Student: An arginine on this target, a Streptomyces protein listed as an amino acid transporter, meets both backbone and side chain of a 73-residue minibinder. How does the interface form around it?

The target is: MQITCAARNALGWVVPMNITDLFDVLDALQSAETPCWVAGGWGVDVLVGRQTREHRDVDLALDAAKETEALRALEALGYCIETDQRPARVELAAPGRRWADLHPVVFDDEGVGRQADLQGGFFVYPPDAFVTGTFQGRSIPCLSVSQQLAFRCGYTLRDVDRHDIAQLQGLSGRRQD

The starting binder is: MLEALIAFARDFFRANGFSRRDESDFVDGLRVVGADSYEEFAEVANAFFSYIDFSPRPYSTMLDALEEFRRSQ

The predicted pose of the binder on its target:
Amino acid sequence: MQITCAARNALGWVVPMNITDLFDVLDALQSAETPCWVAGGWGVDVLVGRQTREHRDVDLALDAAKETEALRALEALGYCIETDQRPARVELAAPGRRWADLHPVVFDDEGVGRQADLQGGFFVYPPDAFVTGTFQGRSIPCLSVSQQLAFRCGYTLRDVDRHDIAQLQGLSGRRQD
Amino acid sequence: MLEALIAFARDFFRANGFSRRDESDFVDGLRVVGADSYEEFAEVANAFFSYIDFSPRPYSTMLDALEEFRRSQ
Repeated sequence: MQITCAARNALGWVVPMNITDLFDVLDALQSAETPCWVAGGWGVDVLVGRQTREHRDVDLALDAAKETEALRALEALGYCIETDQRPARVELAAPGRRWADLHPVVFDDEGVGRQADLQGGFFVYPPDAFVTGTFQGRSIPCLSVSQQLAFRCGYTLRDVDRHDIAQLQGLSGRRQD
Repeated sequence: MLEALIAFARDFFRANGFSRRDESDFVDGLRVVGADSYEEFAEVANAFFSYIDFSPRPYSTMLDALEEFRRSQ
């Protein structure tokens, strides 16, 4: 049995973050000079070059050395910390069902990123994990196809994961990391 | 069965550091669906985590925990 669109709307789960909300977040972080890369579902769509599905939040990998500046910039935009699981992640919420999920990444001298997970280990970002996509004529830093696929390996998949993997595999045939 | 699934869900969200809003939204989903089976629970979880997380890991972890809960009943 599947939840209907009407049930999803009644629960508020389907109030998606739109492209304007995404761009507002990116503009604020750019103005604060905090390097960030769009991850998650929006990151897949940035690689594809168009929105392929609804997204509730924006997921960002960011330079951990700039975390305080990023938080200040998002707070000035109207976001407030809702879930604090630092150093692994911090999620901010703003009125109108907008979420920004920040994933601090610590870079070594070789350019390899490490992001704490919730189990005492790390997610690893090789230097080639950080690329640029184009979305509505805008160049947007984001995670590579290979990194997005790696994050989905080894788990029971949601329907959106199967969707996103299909989008990414289409790009892998063109080698567009 | 619904109330047992709700209690499991609350424990899961709290143990994994989700917000009270996320916990409440998920529980509301279980009640709206009237989830009375593990399959219905998994369908609610699939829909919910499709909108709140960038990786399948929390969904996958919840399903693993649900299977353990199922076997303890």

Tutor: That is target R158, which hydrogen-bonds to the backbone of binder F49 and S55 and lies against binder Y59. The binder's third helix covers target I3 and W13, the next loop reaches target H103 and F151, and the fourth helix follows target Y155 and T156. All structures and binding changes here are computed, not measured.

Student: What is the expected effect of S55P/Y59L in the first round?

Tutor: It is expected to diminish binding greatly. No reliable complex emerges. Proline lacks a backbone NH and restricts the loop, which may disturb the bond from binder S55 to target R158, while leucine removes the ring resting on target T156, L157 and R158. Either swap could be responsible.

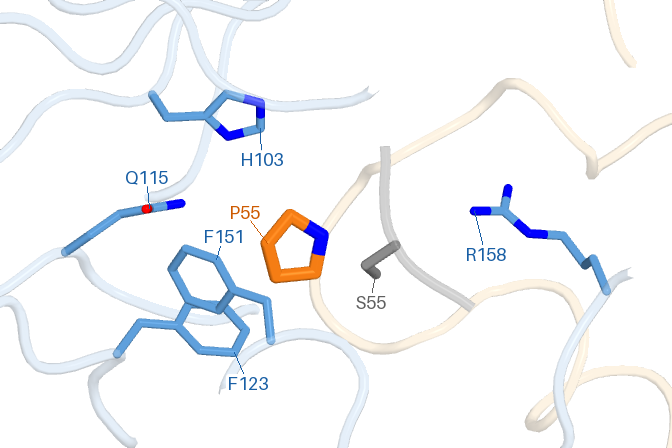
S55P overlaid on the earlier pose near target F151 and R158, with the old side chain gray, the new one orange and target residues blue. The close-ups each come from a single predicted structure, whose polar contacts are dashed; some don't hold up in repeat predictions, and the text doesn't count them.

Student: Does R21K/N46K/I52Q/R57Y make it bind better?

Tutor: No, predicted binding is far worse, with no settled placement. Binder I52 has no steady contact to lose, but the other swaps put at risk a salt bridge to target E82 and hydrogen bonds to target D159 and Q119.

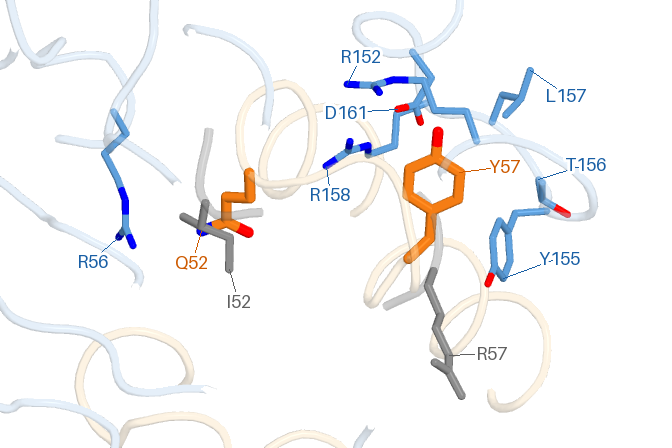
R57Y and I52Q overlaid on the earlier pose near target R56, Y155 and R158.

Student: Is the Y59G variant a stronger binder?

Tutor: No, it is predicted to be much weaker, and its position is uncertain. Glycine leaves nothing to cover target T156 through R158, and its flexibility may also loosen the fourth helix.

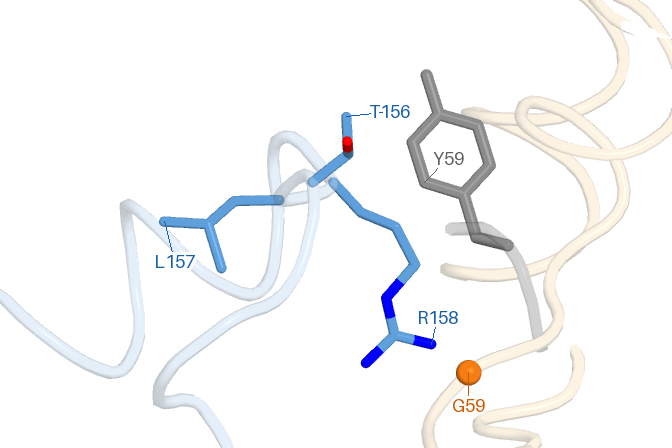
Y59G overlaid on the earlier pose beside target T156, L157 and R158.

Student: What's the likely effect of N46K/Y59F?

Tutor: A large predicted loss, with no dependable complex. Phenylalanine keeps the ring and drops only the hydroxyl, while lysine may be too long to reproduce the hydrogen bonds from binder N46 to target D159. Their effects cannot be separated.

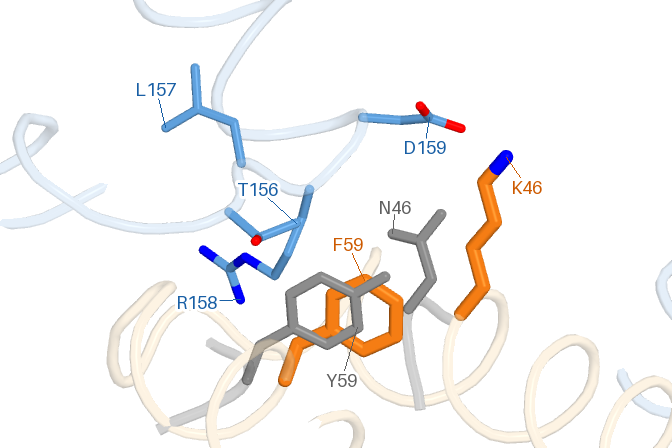
Y59F and N46K with target T156, R158 and D159.

Student: Tell me whether D28A/V32N/F48P/P56E affects binding.

Tutor: It seems to: modelled binding weakens sharply, and the binder finds no clear seat. Nonpolar contacts with target L11, W13 and Y155 are all at stake. Proline may also kink the third helix, and glutamate would bring its charge near target D161.

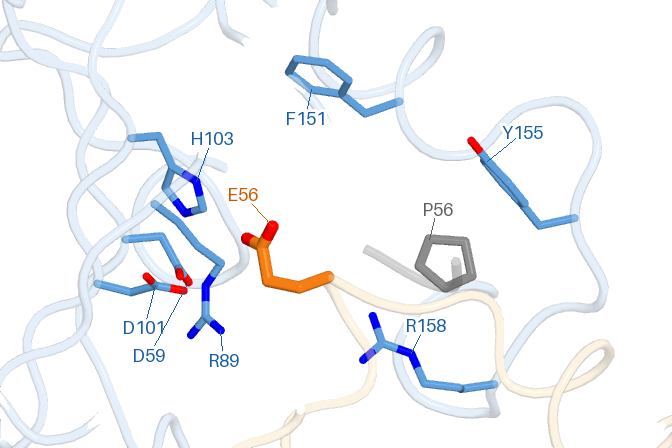
P56E overlaid on the earlier pose near target F151, Y155 and R158.

Student: What should I expect from N46R/F48L?

Tutor: Binding is expected to fall steeply. There is no trustworthy new structure, but arginine may fit poorly where binder N46 bonds to target D159, and leucine offers target W13 less surface than a ring does.

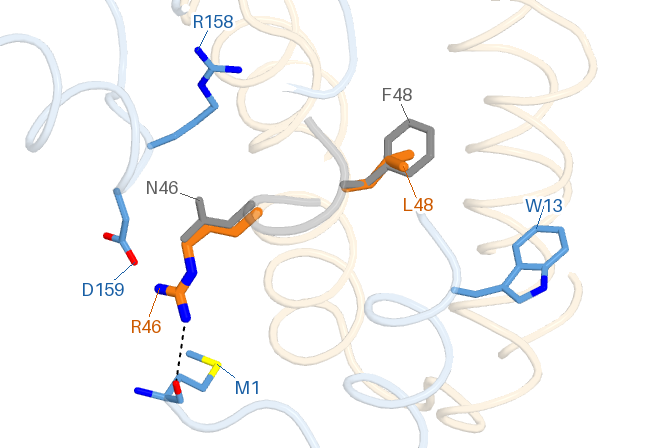
N46R and F48L with target W13, R158 and D159.

Student: Does G17A/S50A/F54D/R57E improve binding?

Tutor: Yes, predicted binding goes up, making this the current lead. Binder D54 trades packing on target H103 and F151 for a salt bridge to target R53 and a bond to the backbone of target G41. Binder E57 bonds to the backbone of target L118 in place of target Q119. These gains may outweigh the repulsion from nearby target D57, D59 and D117. Binder A50 still meets target V160, and A17 loses the backbone bond to target Q85. No single swap can take the credit.

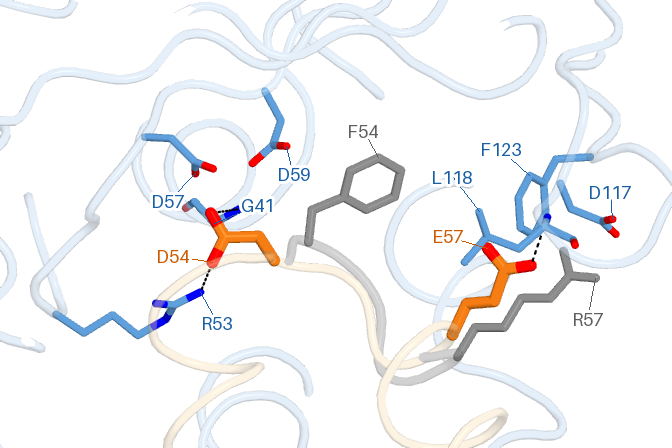
F54D and R57E with target G41, R53, D59, D117 and L118.

Student: Is that lead stronger with Y59E?

Tutor: No, it is computed to be far weaker, without a well-defined complex. Glutamate suits a helix better than glycine does, yet both fail, suggesting that the ring's packing along target T156 through R158 matters.

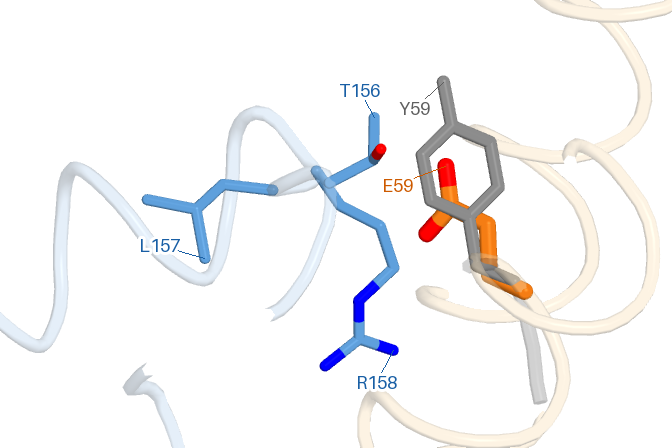
Y59E overlaid on the earlier pose beside target T156, L157 and R158.

Student: What is F49N/E57R likely to do?

Tutor: A large loss is predicted, and no clear arrangement forms. Arginine at binder 57 works in the starting design, though it may suit this one less. Binder F49 bonds to target R158 through its backbone, so losing the ring could act indirectly, by unsettling the helix.

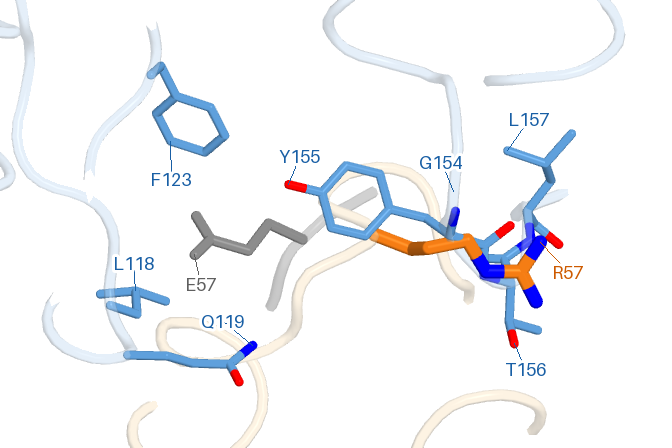
E57R overlaid on the earlier pose near target L118, Q119 and Y155.

Student: Tell me whether A50R/Y51R/P56I/Y59D changes binding.

Tutor: It appears to: predicted binding weakens greatly, leaving the new contacts unknown. The replaced residues rest on target V160, W13, Y155 and T156, respectively. Losing binder Y59 could be enough, so this round says little about the other swaps.

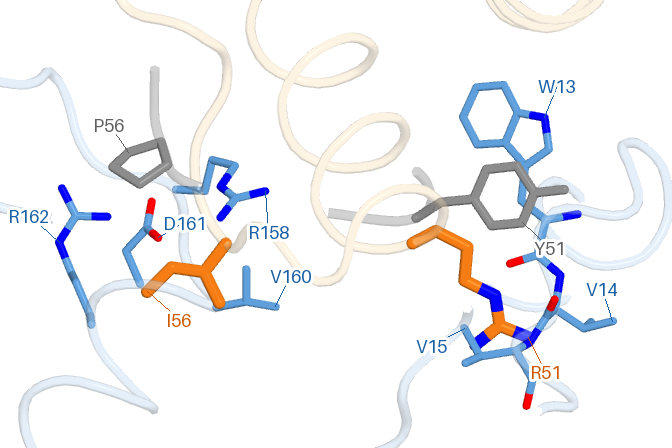
Y51R and P56I overlaid on the earlier pose near target W13, R158 and D161.

Student: What is the expected effect of A50L/S55D?

Tutor: It is expected to reduce binding severely, with no convincing fit. Leucine may crowd target V160 where serine and alanine both fit, and aspartate may disturb the loop's backbone bond to target R158.

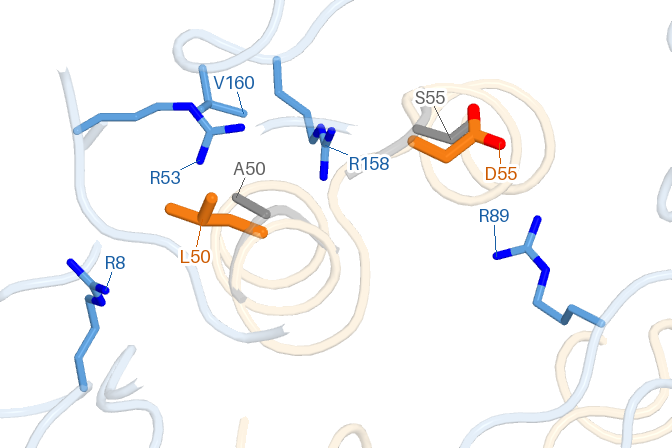
A50L and S55D with target R89, R158 and V160.

Student: Does D54P make it bind better?

Tutor: No, it is predicted to bind worse. Proline touches target D59 and H103 but gives up the salt bridge to target R53 and the bond to target G41, apparently without enough packing in return.

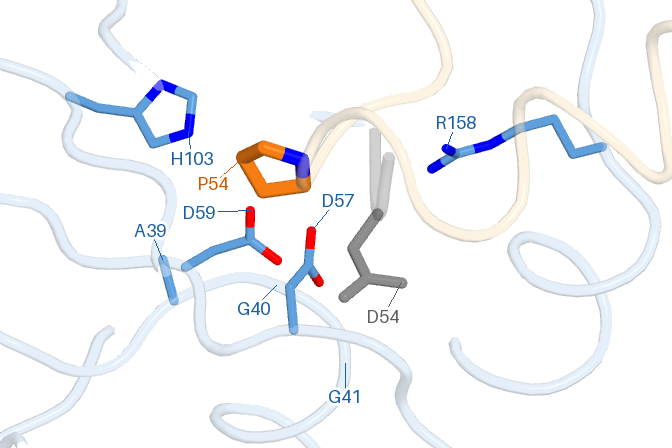
D54P with target G40, G41, D59 and H103.

Student: Is the V44I variant stronger?

Tutor: No, it is predicted to bind about as well. Both side chains lie against target W13, and the extra carbon finds no new partner. The current lead keeps valine.

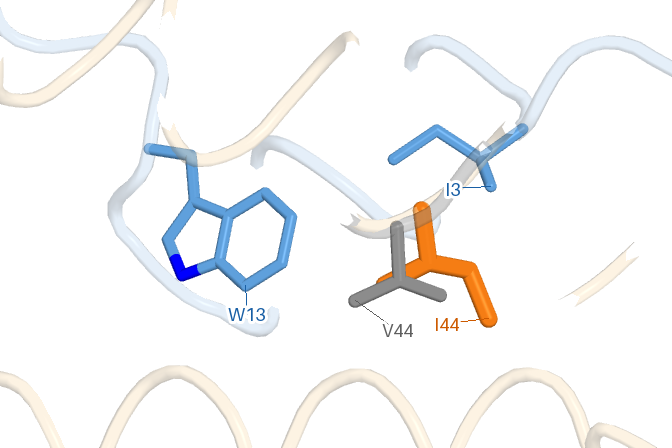
V44I with target I3 and W13.

Student: What's the likely effect of D25K/A47L/Y51R/P58D?

Tutor: A large loss in modelled binding. Binder R51 gives up tyrosine's packing on target W13 and its hydrogen bonds, and sits by the like-charged target R56. Yet binder L47 adds contacts with target R8 and L11, binder D58 gains a salt bridge to target R89, and binder K25 only grazes the surface. The contacts do not single out a cause.

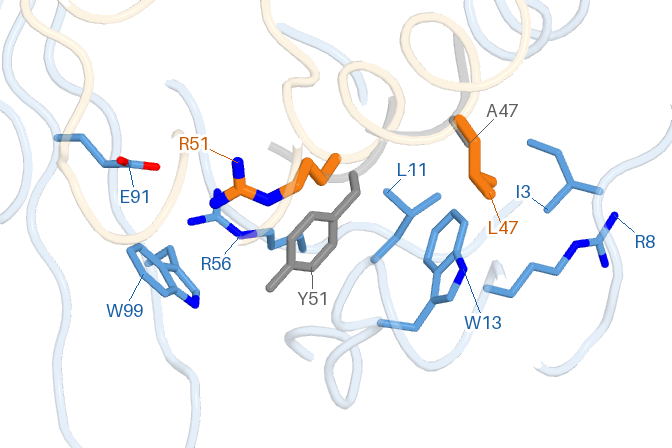
Y51R and A47L with target R8, L11, W13 and R56.

Student: Tell me whether D54Y/S60N affects binding.

Tutor: It seems to: predicted binding improves, and this becomes the current lead. Binder Y54 lies against target D59, H103 and F123, and removes a negative charge from an acidic neighborhood. Binder N60 keeps serine's contacts with target Y155 and T156. That makes tyrosine a plausible contributor, but it is not isolated, and other contacts shift too, including a new backbone bond from binder D25 to target W13.

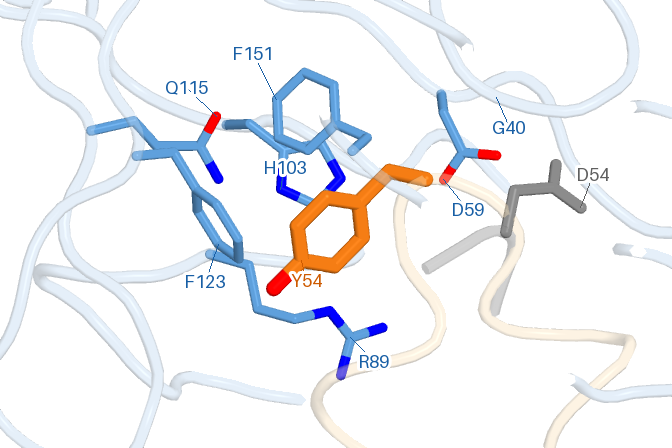
D54Y near target D59, H103 and F123, with the old binder overlaid on the new pose.

Student: What should Y51F/N60Y do to binding?

Tutor: It is expected to diminish it greatly. Binder F51 still touches target W13 but cannot bond to its backbone. Binder Y60 keeps target Y155 but loses both packing and a hydrogen bond at target T156. Binder N46 also loses a bond to target D159, so the damage may be spread out.

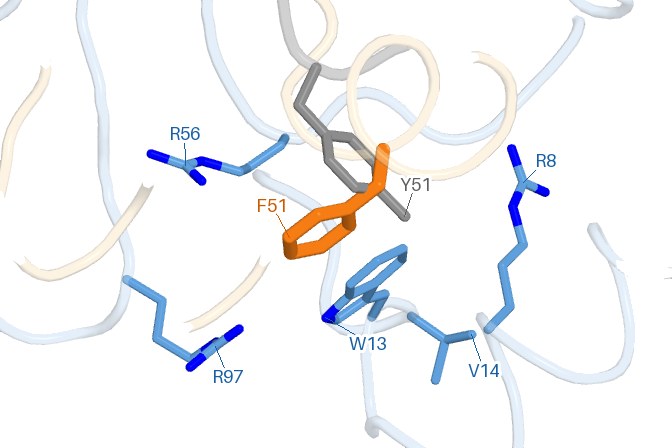
Y51F with target W13, V14 and R56.

Student: Does E43Y help it bind?

Tutor: No, predicted binding is much worse. Binder E43 bonds to the backbone of target M1 and Q2, whereas tyrosine moves to target I3. A carboxylate probably suits the start of the target chain better. Farther away, binder D53 loses its salt bridge to target R53.

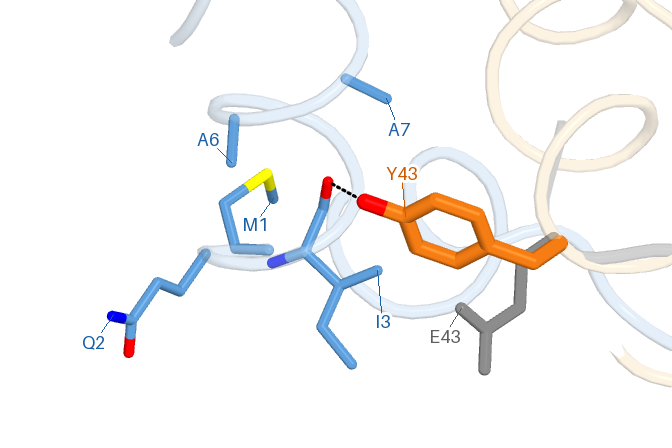
E43Y with target M1, Q2 and I3.

Student: Is the variant with Y51R alone a stronger binder?

Tutor: Yes, it is predicted to be stronger, and it becomes the current lead. Arginine stays against target R56 despite their like charges and loses contact with target W13 and V14, while binder S55 gains packing on target F151. Those contacts do not readily explain the gain. The earlier losses involving Y51R may reflect its companion swaps or the different background.

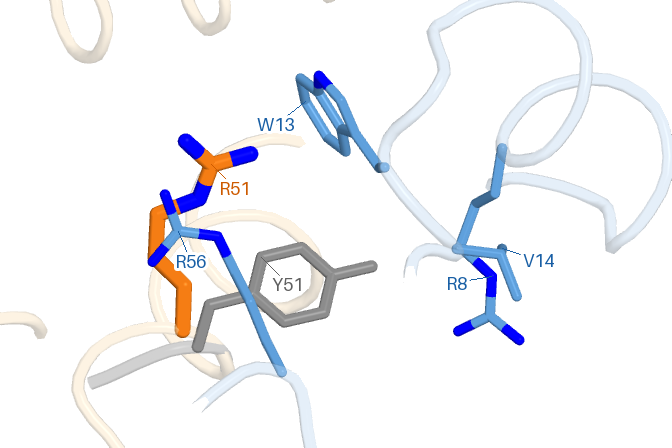
Y51R with target R8, W13, V14 and R56.

Student: Which design is best overall?

Tutor: This one, carrying G17A/S50A/Y51R/F54Y/R57E/S60N, is predicted to bind far better than the start, with a confidently modelled interface.

Its sequence is: MLEALIAFARDFFRANAFSRRDESDFVDGLRVVGADSYEEFAEVANAFFARIDYSPEPYNTMLDALEEFRRSQ

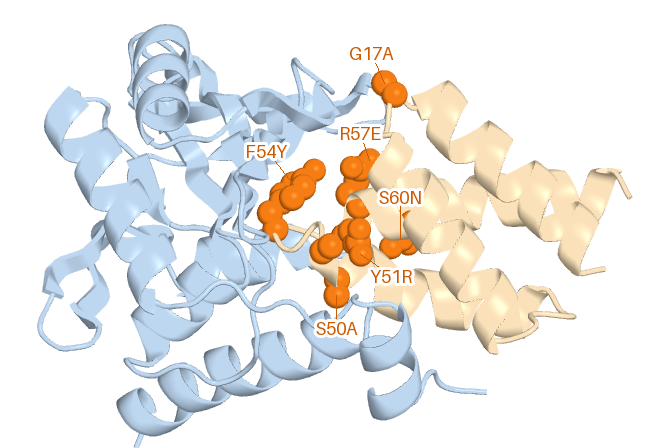
The whole final complex, with the target pale blue, the binder pale orange and side chains that differ from the start as orange spheres.

Student: What does this target want from a binder?

Tutor: The predictions favor tyrosine at binder 59, against target T156 and R158, and glutamate at binder 43, by the target's first residues. Single swaps support both. They also favor arginine at binder 51 in the final background, and accept valine or isoleucine at 44. At binder 54, tyrosine facing target H103 and F123 appears in the best design, aspartate is workable, and proline is worse than aspartate.

Combined swaps more tentatively favor a small residue at binder 50 against target V160, and binder F48 and P56 for packing. Binder N46, E57 and N60 supply hydrogen bonds to the target backbone at D159, L118 and T156.

The predictions argue against removing the ring at binder 59 or putting tyrosine at 43. Less certainly, they discourage long basic residues at 46, bulk at 50 or 60, and swaps at 49 or 55, where the binder's backbone holds target R158.